Interviewer: An arginine on one of the target's helices sits among aromatic side chains and faces acidic residues on the binder. The target is a nuclear transport factor 2 family protein from Sphingomonas, or possibly one domain of it, and the binder is a 74-residue minibinder.

Target: MSTDANKAIVKRIFNAMAEGDRSAFGDALHPDFAWQATGSSSWSRRWEGLDTVRRDLFRPLFAQFDGQYRSHATRMIAEGDLVMVEVQGDVRTRRGGRYNNQYCYICRFAGGQMIELIEYMDTALIDRELGTYEEALATVKA

Starting binder: QEVRLEMKDPREAEEFVAFAERFLRENMRGEGYLKAVEALREAARRRGFDASDEDVLAAVDYFMGFGPEPRPAR

This is the structural model for those sequences.
């Protein structure tokens, strides 16, 4: 898949995310998809495999939100199988605050599917607005 | 990847998915994840579904756009 095709996929994803629609993102993910959050927070770790990412990242993360999460791309560059995108998010949290992180995502593609996302973000904002990853896991465990 | 419900009766599973999708669309548009989970759990219980916590979570994941449509058990 070409660099321009991968960039177009990411553009479609974040055009939809601006309206709160995550379906284009979900449809683009490879079964082996891995998400890595960088930094030094309790959320700073790597999840490997699409099922693991859904269960162990997306569920506990979205459980911290009180409303519809929206995000939009501000800048995007691409080379080879990588697309780098700067993103602004926004959502109210169940803690009563606002989680409006600024991200840089490095998205790696294989065969037209995203197989890896490396997230650079403000970890101080994560700690302040979302609390710990362990607390987040507790909110979705039976 | 495929997500399968834990409830065992395939007919009940199909009815639950249809019910969950309709309930969430009609009542929980724009609401947060935990509110949707709590509301669906309560609504499913009142309707007599044998939905586990994982079944409820799978249906809400689908509604929120980060999980596939759940399927009946094999």
């Amino acid at each position: 898949m070409s660099t321009d095709a991968n960039k177009a996929i990411v553009k479609r994803i974040f055009n939809a995310m601006a309206e709160g629609d995550r379906s284009a993102f979900g449809d683009a993910l490879h079964p082996d998809f891995a998400w890595q959050a960088t930094g030094s927070s309790s959320w700073s770790r790597r999840w490997e495999g699409l099922d693991t990412v859904r269960r162990d990242l997306f569920r506990p993360l979205f459980a911290q939100f009180d409303g519809q999460y929206r995000s939009h791309a501000t800048r995007m560059i691409a080379e080879g199988d990588l697309v780098m995108v700067e993103v602004q998010g926004d959502v109210r949290t169940r803690r009563g605050g606002r989680y409006n992180n600024q991200y840089c995502y490095i998205c790696r593609f294989a065969g037209g599917q995203m197989i890896e996302l490396i997230e650079y973000m403000d970890t101080a904002l994560i700690d302040r607005e979302l609390g710990t990853y362990e607390e987040a896991l507790a909110t979705v465990k039976a | 990847q495929e997500v399968r419900l834990e409830m065992k009766d395939p007919r009940e599973a199909e009815e639950f998915v249809a019910f969950a999708e309709r309930f969430l669309r009609e009542n929980m548009r724009g609401e947060g994840y935990l509110k949707a989970v709590e509301a669906l759990r309560e609504a499913a219980r009142r309707r007599g579904f044998d939905a586990s916590d994982e079944d409820v979570l799978a249906a809400v994941d689908y509604f929120m756009g980060f999980g596939p449509e759940p399927r009946p058990a094999r």

How do they meet?

Designer: That arginine is R59. It forms salt bridges with E54 and D61 on the binder's third helix. The binder's second helix lies against target F62 and A63, and a binder loop reaches target R54 and F58. All structures and binding effects here come from computation, not measurement.

Interviewer: The first round is E54→W, replacing a binder glutamate paired with target R59. What happens?

Designer: The modelled interface deteriorates sharply. Tryptophan still leans on R59, but the charge pairing is gone, and the large ring may fit poorly there. The starting design stays.

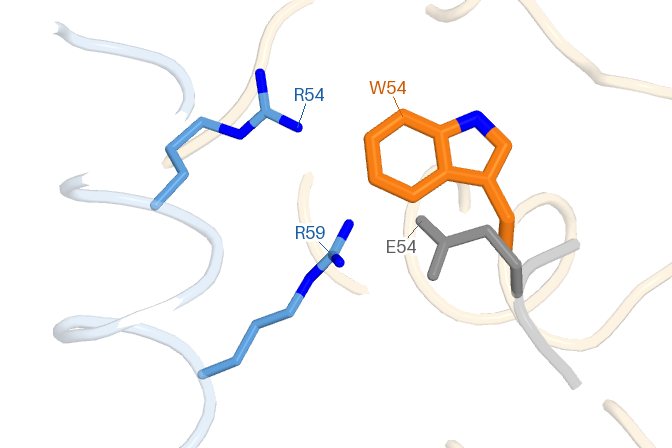
Binder E54→W beside target R54 and R59, with the old side chain gray, the new one orange and target residues blue. Only one of the repeated predictions is pictured each time, with dashes for its possible hydrogen bonds; only those that persist from model to model count as bonds in the text.

Interviewer: Next is G32→Q/F66→L. Binder G32 only grazes target F65, D66 and G67. Binder F66 rests against target F58, R59 and F62, and its backbone hydrogen-bonds to target R54.

Designer: Predicted affinity is higher, and both mutations carry forward. Q32 hydrogen-bonds to target D66, while the leucine retains contact with target F62. Binder E31 gains a salt bridge to target R22 and a backbone hydrogen bond to target G67. This round cannot tell us which mutation is responsible.

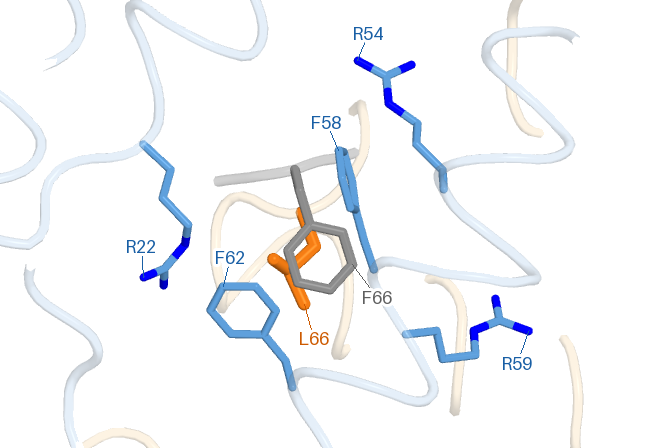
Binder F66→L with target R22, R54, F58, R59 and F62.

Interviewer: What about Q32→H, where the glutamine hydrogen-bonds to target D66?

Designer: It scores level with the best design so far, so glutamine stays. Histidine makes a hydrogen bond to the same aspartate, which probably makes the two interchangeable here.

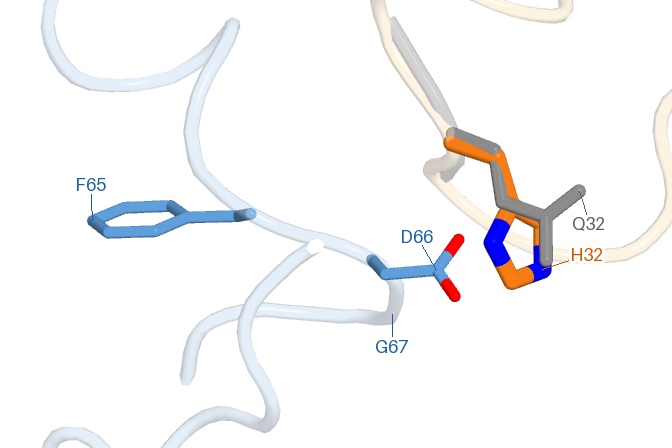
Binder Q32→H with target F65, D66 and G67.

Interviewer: And L57→F, on the third helix? That leucine touches target R59 and V140.

Designer: The modelled interface improves, and F57 is kept. The ring holds those contacts and extends to K141 and A142 at the target's C-terminal end. A larger hydrophobic side chain seems to fill the space between the arginine and that tail more fully.

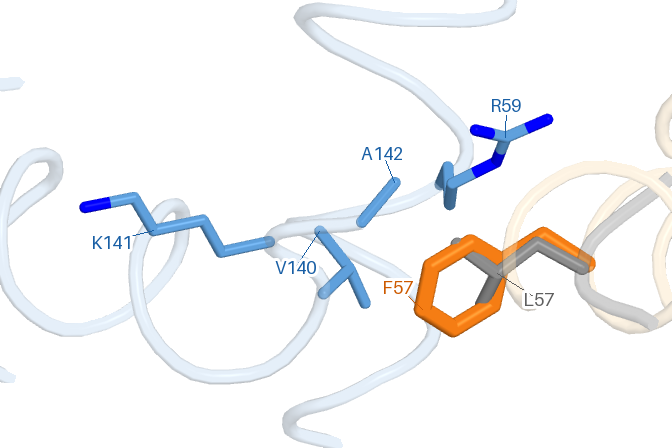
Binder L57→F with target R59, V140, K141 and A142.

Interviewer: Now L66→Y, replacing the binder leucine that lies against target F62.

Designer: That scores far below the best design so far. Tyrosine still touches F62, but binder E31 loses its links to target R22 and G67. The bulkier ring with its polar hydroxyl may shift the binder's seating.

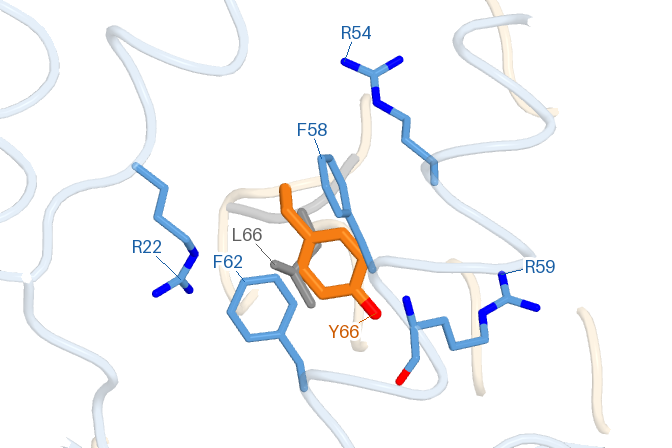
Binder L66→Y with target R22, R54, F58, R59 and F62.

Interviewer: Suppose it comes with a second mutation, E31→S/L66→Y. Binder L66 touches target F62, and E31 has a salt bridge to target R22 and hydrogen bonds to G67 and Q68.

Designer: The predicted effect is again strongly negative. Serine makes no lasting contact, the tyrosine meets target R22 and F62, and binder Y33 comes away from F62. Tyrosine alone already costs heavily, so the serine's share is unclear.

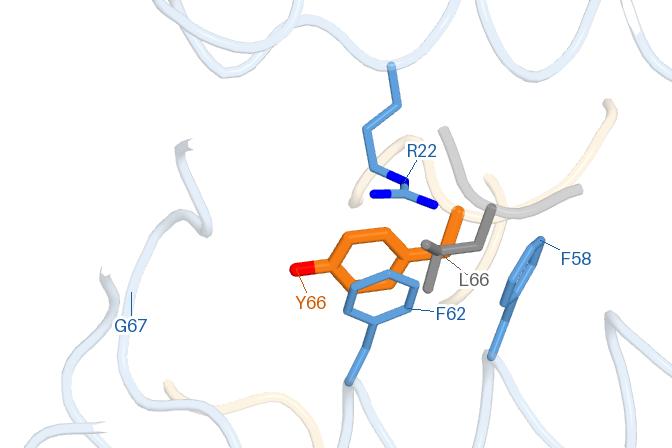
Binder L66→Y with target R22, F58, F62 and G67.

Interviewer: Then E31→L/E54→D. Binder E31 engages target R22, G67 and Q68, and binder E54 pairs with target R59.

Designer: Predicted affinity is lower. Leucine lies against G67 and Q68 without the polar bonds, and aspartate has no consistent partner, perhaps because it is too short to reach R59. Either could account for the drop, and neither is kept.

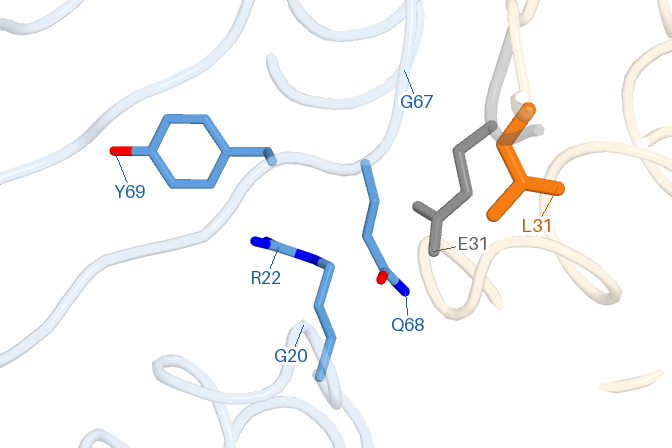
Binder E31→L with target R22, G67 and Q68.

Interviewer: How does E31→K/D61→S fare? Binder E31 forms a salt bridge with target R22, and binder D61 with target R59.

Designer: It scores far below the best design so far, and the binder's placement is too uncertain to read contacts from. Removing these acids and adding a positive charge plausibly suits an arginine-rich surface badly, though the two mutations cannot be separated.

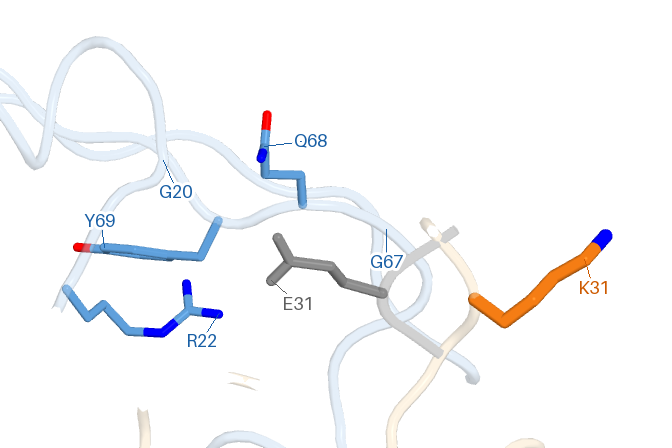
Binder E31→K laid onto the earlier design's pose, with target R22, G67 and Q68.

Interviewer: Q32→G restores the starting residue in place of the glutamine bonded to target D66. What follows?

Designer: Predicted affinity is higher, and glycine carries forward. It only skims the target, but next door the backbone of binder Y33 now hydrogen-bonds to that of target F65, and binder L66 reaches target R22. Glycine's small size and flexibility may let the main chain settle closer. The gain comes even though binder E31 loses its bonds to target R22, G67 and Q68 and ends up near the like-charged D66. It also hints that F66→L drove the earlier paired gain.

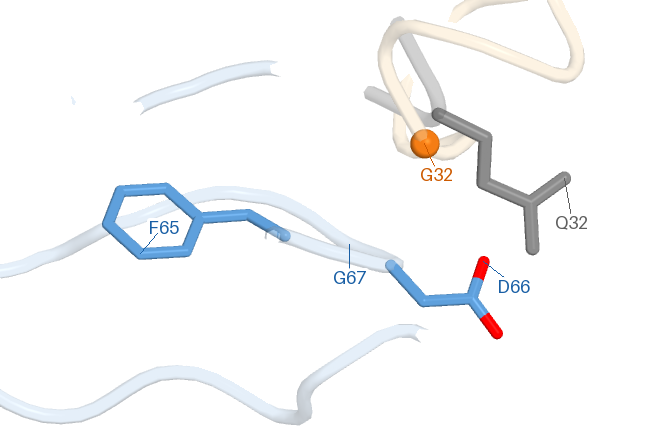
Binder Q32→G with target F65, D66 and G67.

Interviewer: On the second helix, binder L34 nestles against target A63, R94 and T139. What does L34→E do?

Designer: The modelled interface deteriorates badly. Glutamate hardly reaches A63 or R94, and the backbone bond from binder Y33 to target F65 disappears. Despite the nearby arginine, this spot apparently calls for nonpolar packing.

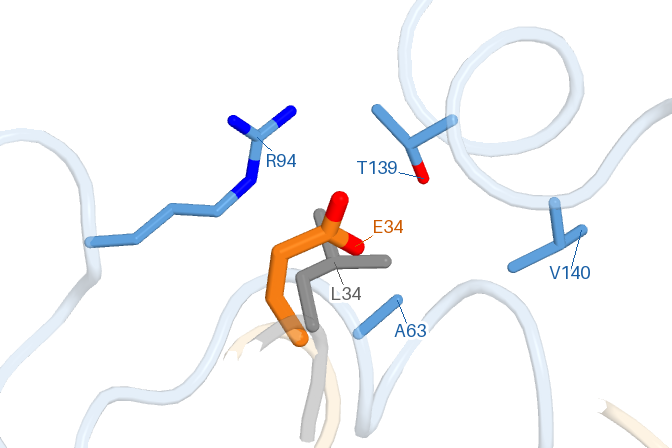
Binder L34→E with target A63, R94, T139 and V140.

Interviewer: And L34→N, an uncharged replacement for the same leucine against target A63, R94 and T139?

Designer: Predicted affinity is much lower here too. Asparagine hydrogen-bonds to the backbone of A63 but gives up R94 and T139, and the binder's Y33 backbone bond is lost again. The common problem is probably the loss of leucine's hydrophobic bulk, so L34 stays.

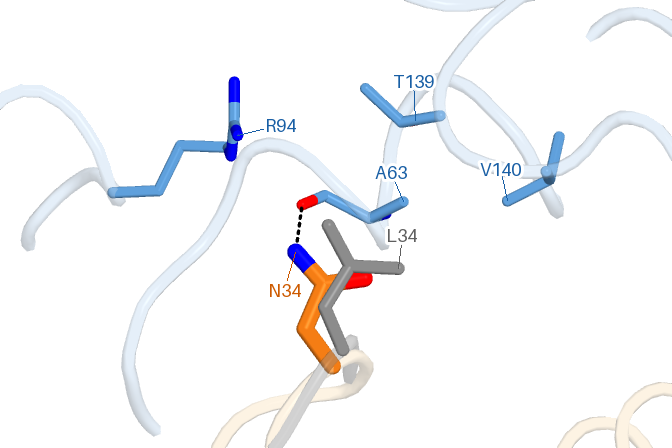
Binder L34→N with target A63, R94, T139 and V140.

Interviewer: What of D53→S, where the binder aspartate touches target A142?

Designer: The predicted effect is neutral, and the mutation is not adopted. Serine touches A142 as well, suggesting that this contact has little need for a charge.

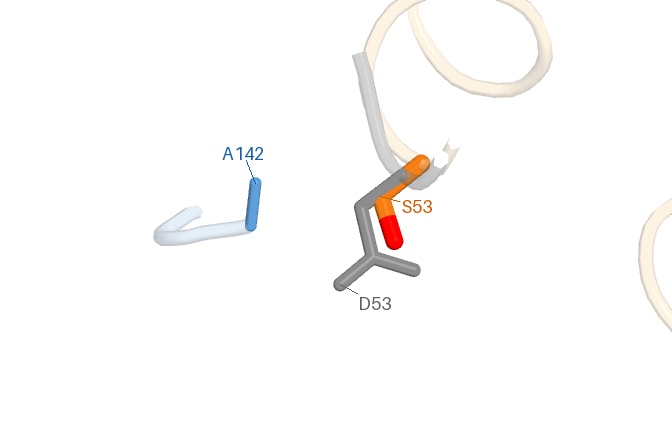
Binder D53→S with target A142.

Interviewer: Next, E54→L/L66→I. Binder E54 now has salt bridges to target R55 and R59, while binder L66 sits against target R22, F58 and F62.

Designer: The pair scores about the same as the best design so far, which stands. Isoleucine keeps the same neighbours, and the new leucine at 54 touches target A142 instead of the arginines. Unless the mutations offset each other, those salt bridges are dispensable. That suggests the tryptophan's cost involved its shape as well as the lost charge.

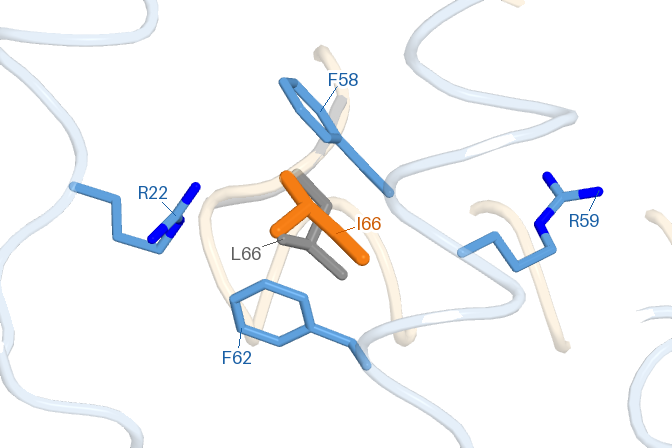
Binder L66→I with target R22, F58, R59 and F62.

Interviewer: Binder M64 is at this point only brushing target R22. What comes of M64→K?

Designer: The modelled interface is essentially unchanged, and methionine remains. Lysine is just as marginal a contact, probably too peripheral for its charge to matter.

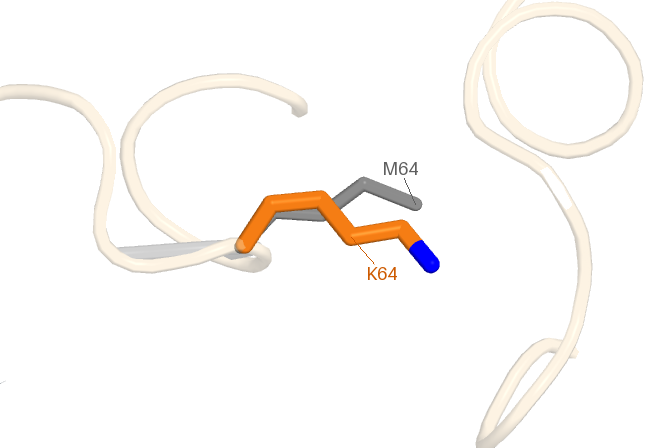
Binder M64→K, with no target residue close enough to be drawn.

Interviewer: Consider E31→K/Y33→F. Binder E31 sits near target D66. Binder Y33 lies against target R59, F62 and A63, with its backbone bonded to target F65.

Designer: The predicted effect is strongly negative. Lysine just grazes target G67 and forms no salt bridge with D66. Phenylalanine keeps the ring contacts, though the backbone bond no longer appears. The contacts don't explain so large a drop. Lysine at 31 features in both this and an earlier steep decline, but never alone, so the missing hydroxyl could matter too.

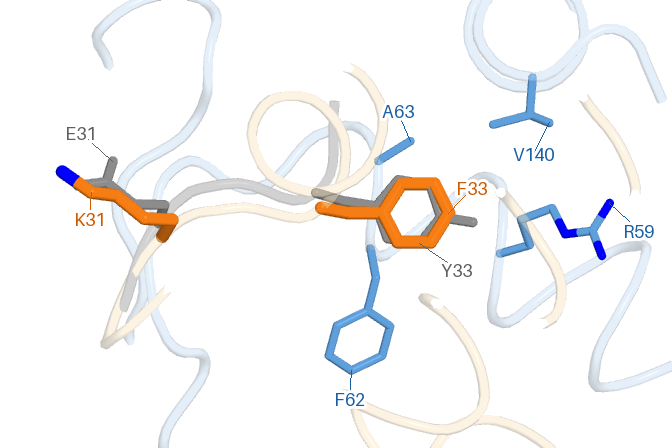
Binder Y33→F and E31→K with target R59, F62, A63 and V140.

Interviewer: And F57→P, replacing the binder ring that spans target R59, V140 and A142?

Designer: Predicted affinity is lower, so phenylalanine stays. Proline touches only R59, and binder Y33 loses its backbone bond to target F65 while gaining a hydrogen bond to R59. Proline probably cannot reach the target's tail, and it may also strain the binder's helix.

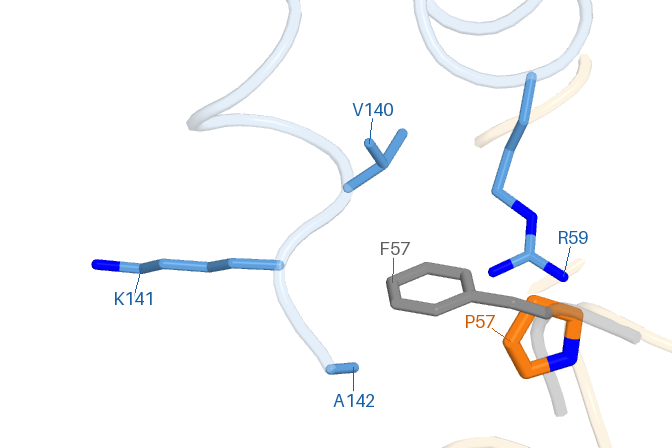
Binder F57→P with target R59, V140, K141 and A142.

Interviewer: Which design comes out best overall?

Designer: The one carrying L57→F/F66→L, with glycine back at 32. It scores far above the start, and its interface is predicted with confidence.

Final binder: QEVRLEMKDPREAEEFVAFAERFLRENMRGEGYLKAVEALREAARRRGFDASDEDVFAAVDYFMGLGPEPRPAR

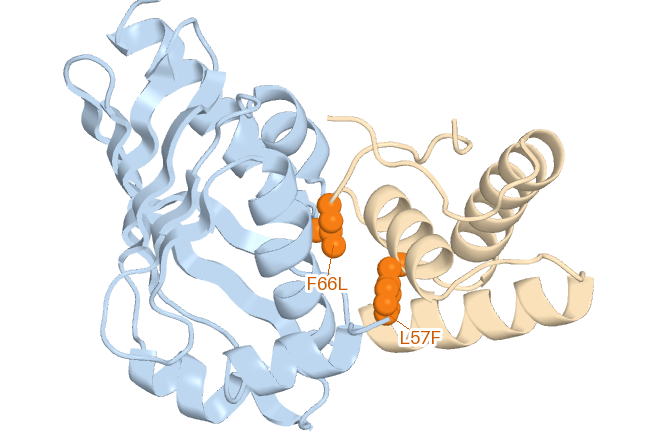
The whole final complex, with the target pale blue, the binder pale orange and side chains that differ from the start as orange spheres.

Interviewer: So what does this target want from a binder?

Designer: The predictions favor well-fitted hydrophobic side chains. That means leucine at binder position 34 against target A63, R94 and T139, and phenylalanine at 57 between target R59 and the C-terminal tail. At 66, they favor leucine, or possibly isoleucine, against target R22, F58 and F62. Glycine is preferred at 32, beside a Y33 whose ring covers target R59, F62 and A63 and whose backbone meets target F65.

Acids at binder positions 54 and 61 complement target R59, although the one at 54 looks replaceable and the one at 61 is never changed alone. Binder positions 53 and 64 tolerate the substitutions tried. The predictions argue against polar residues at 34, tryptophan at 54, proline at 57 and tyrosine at 66, and less certainly against lysine at 31.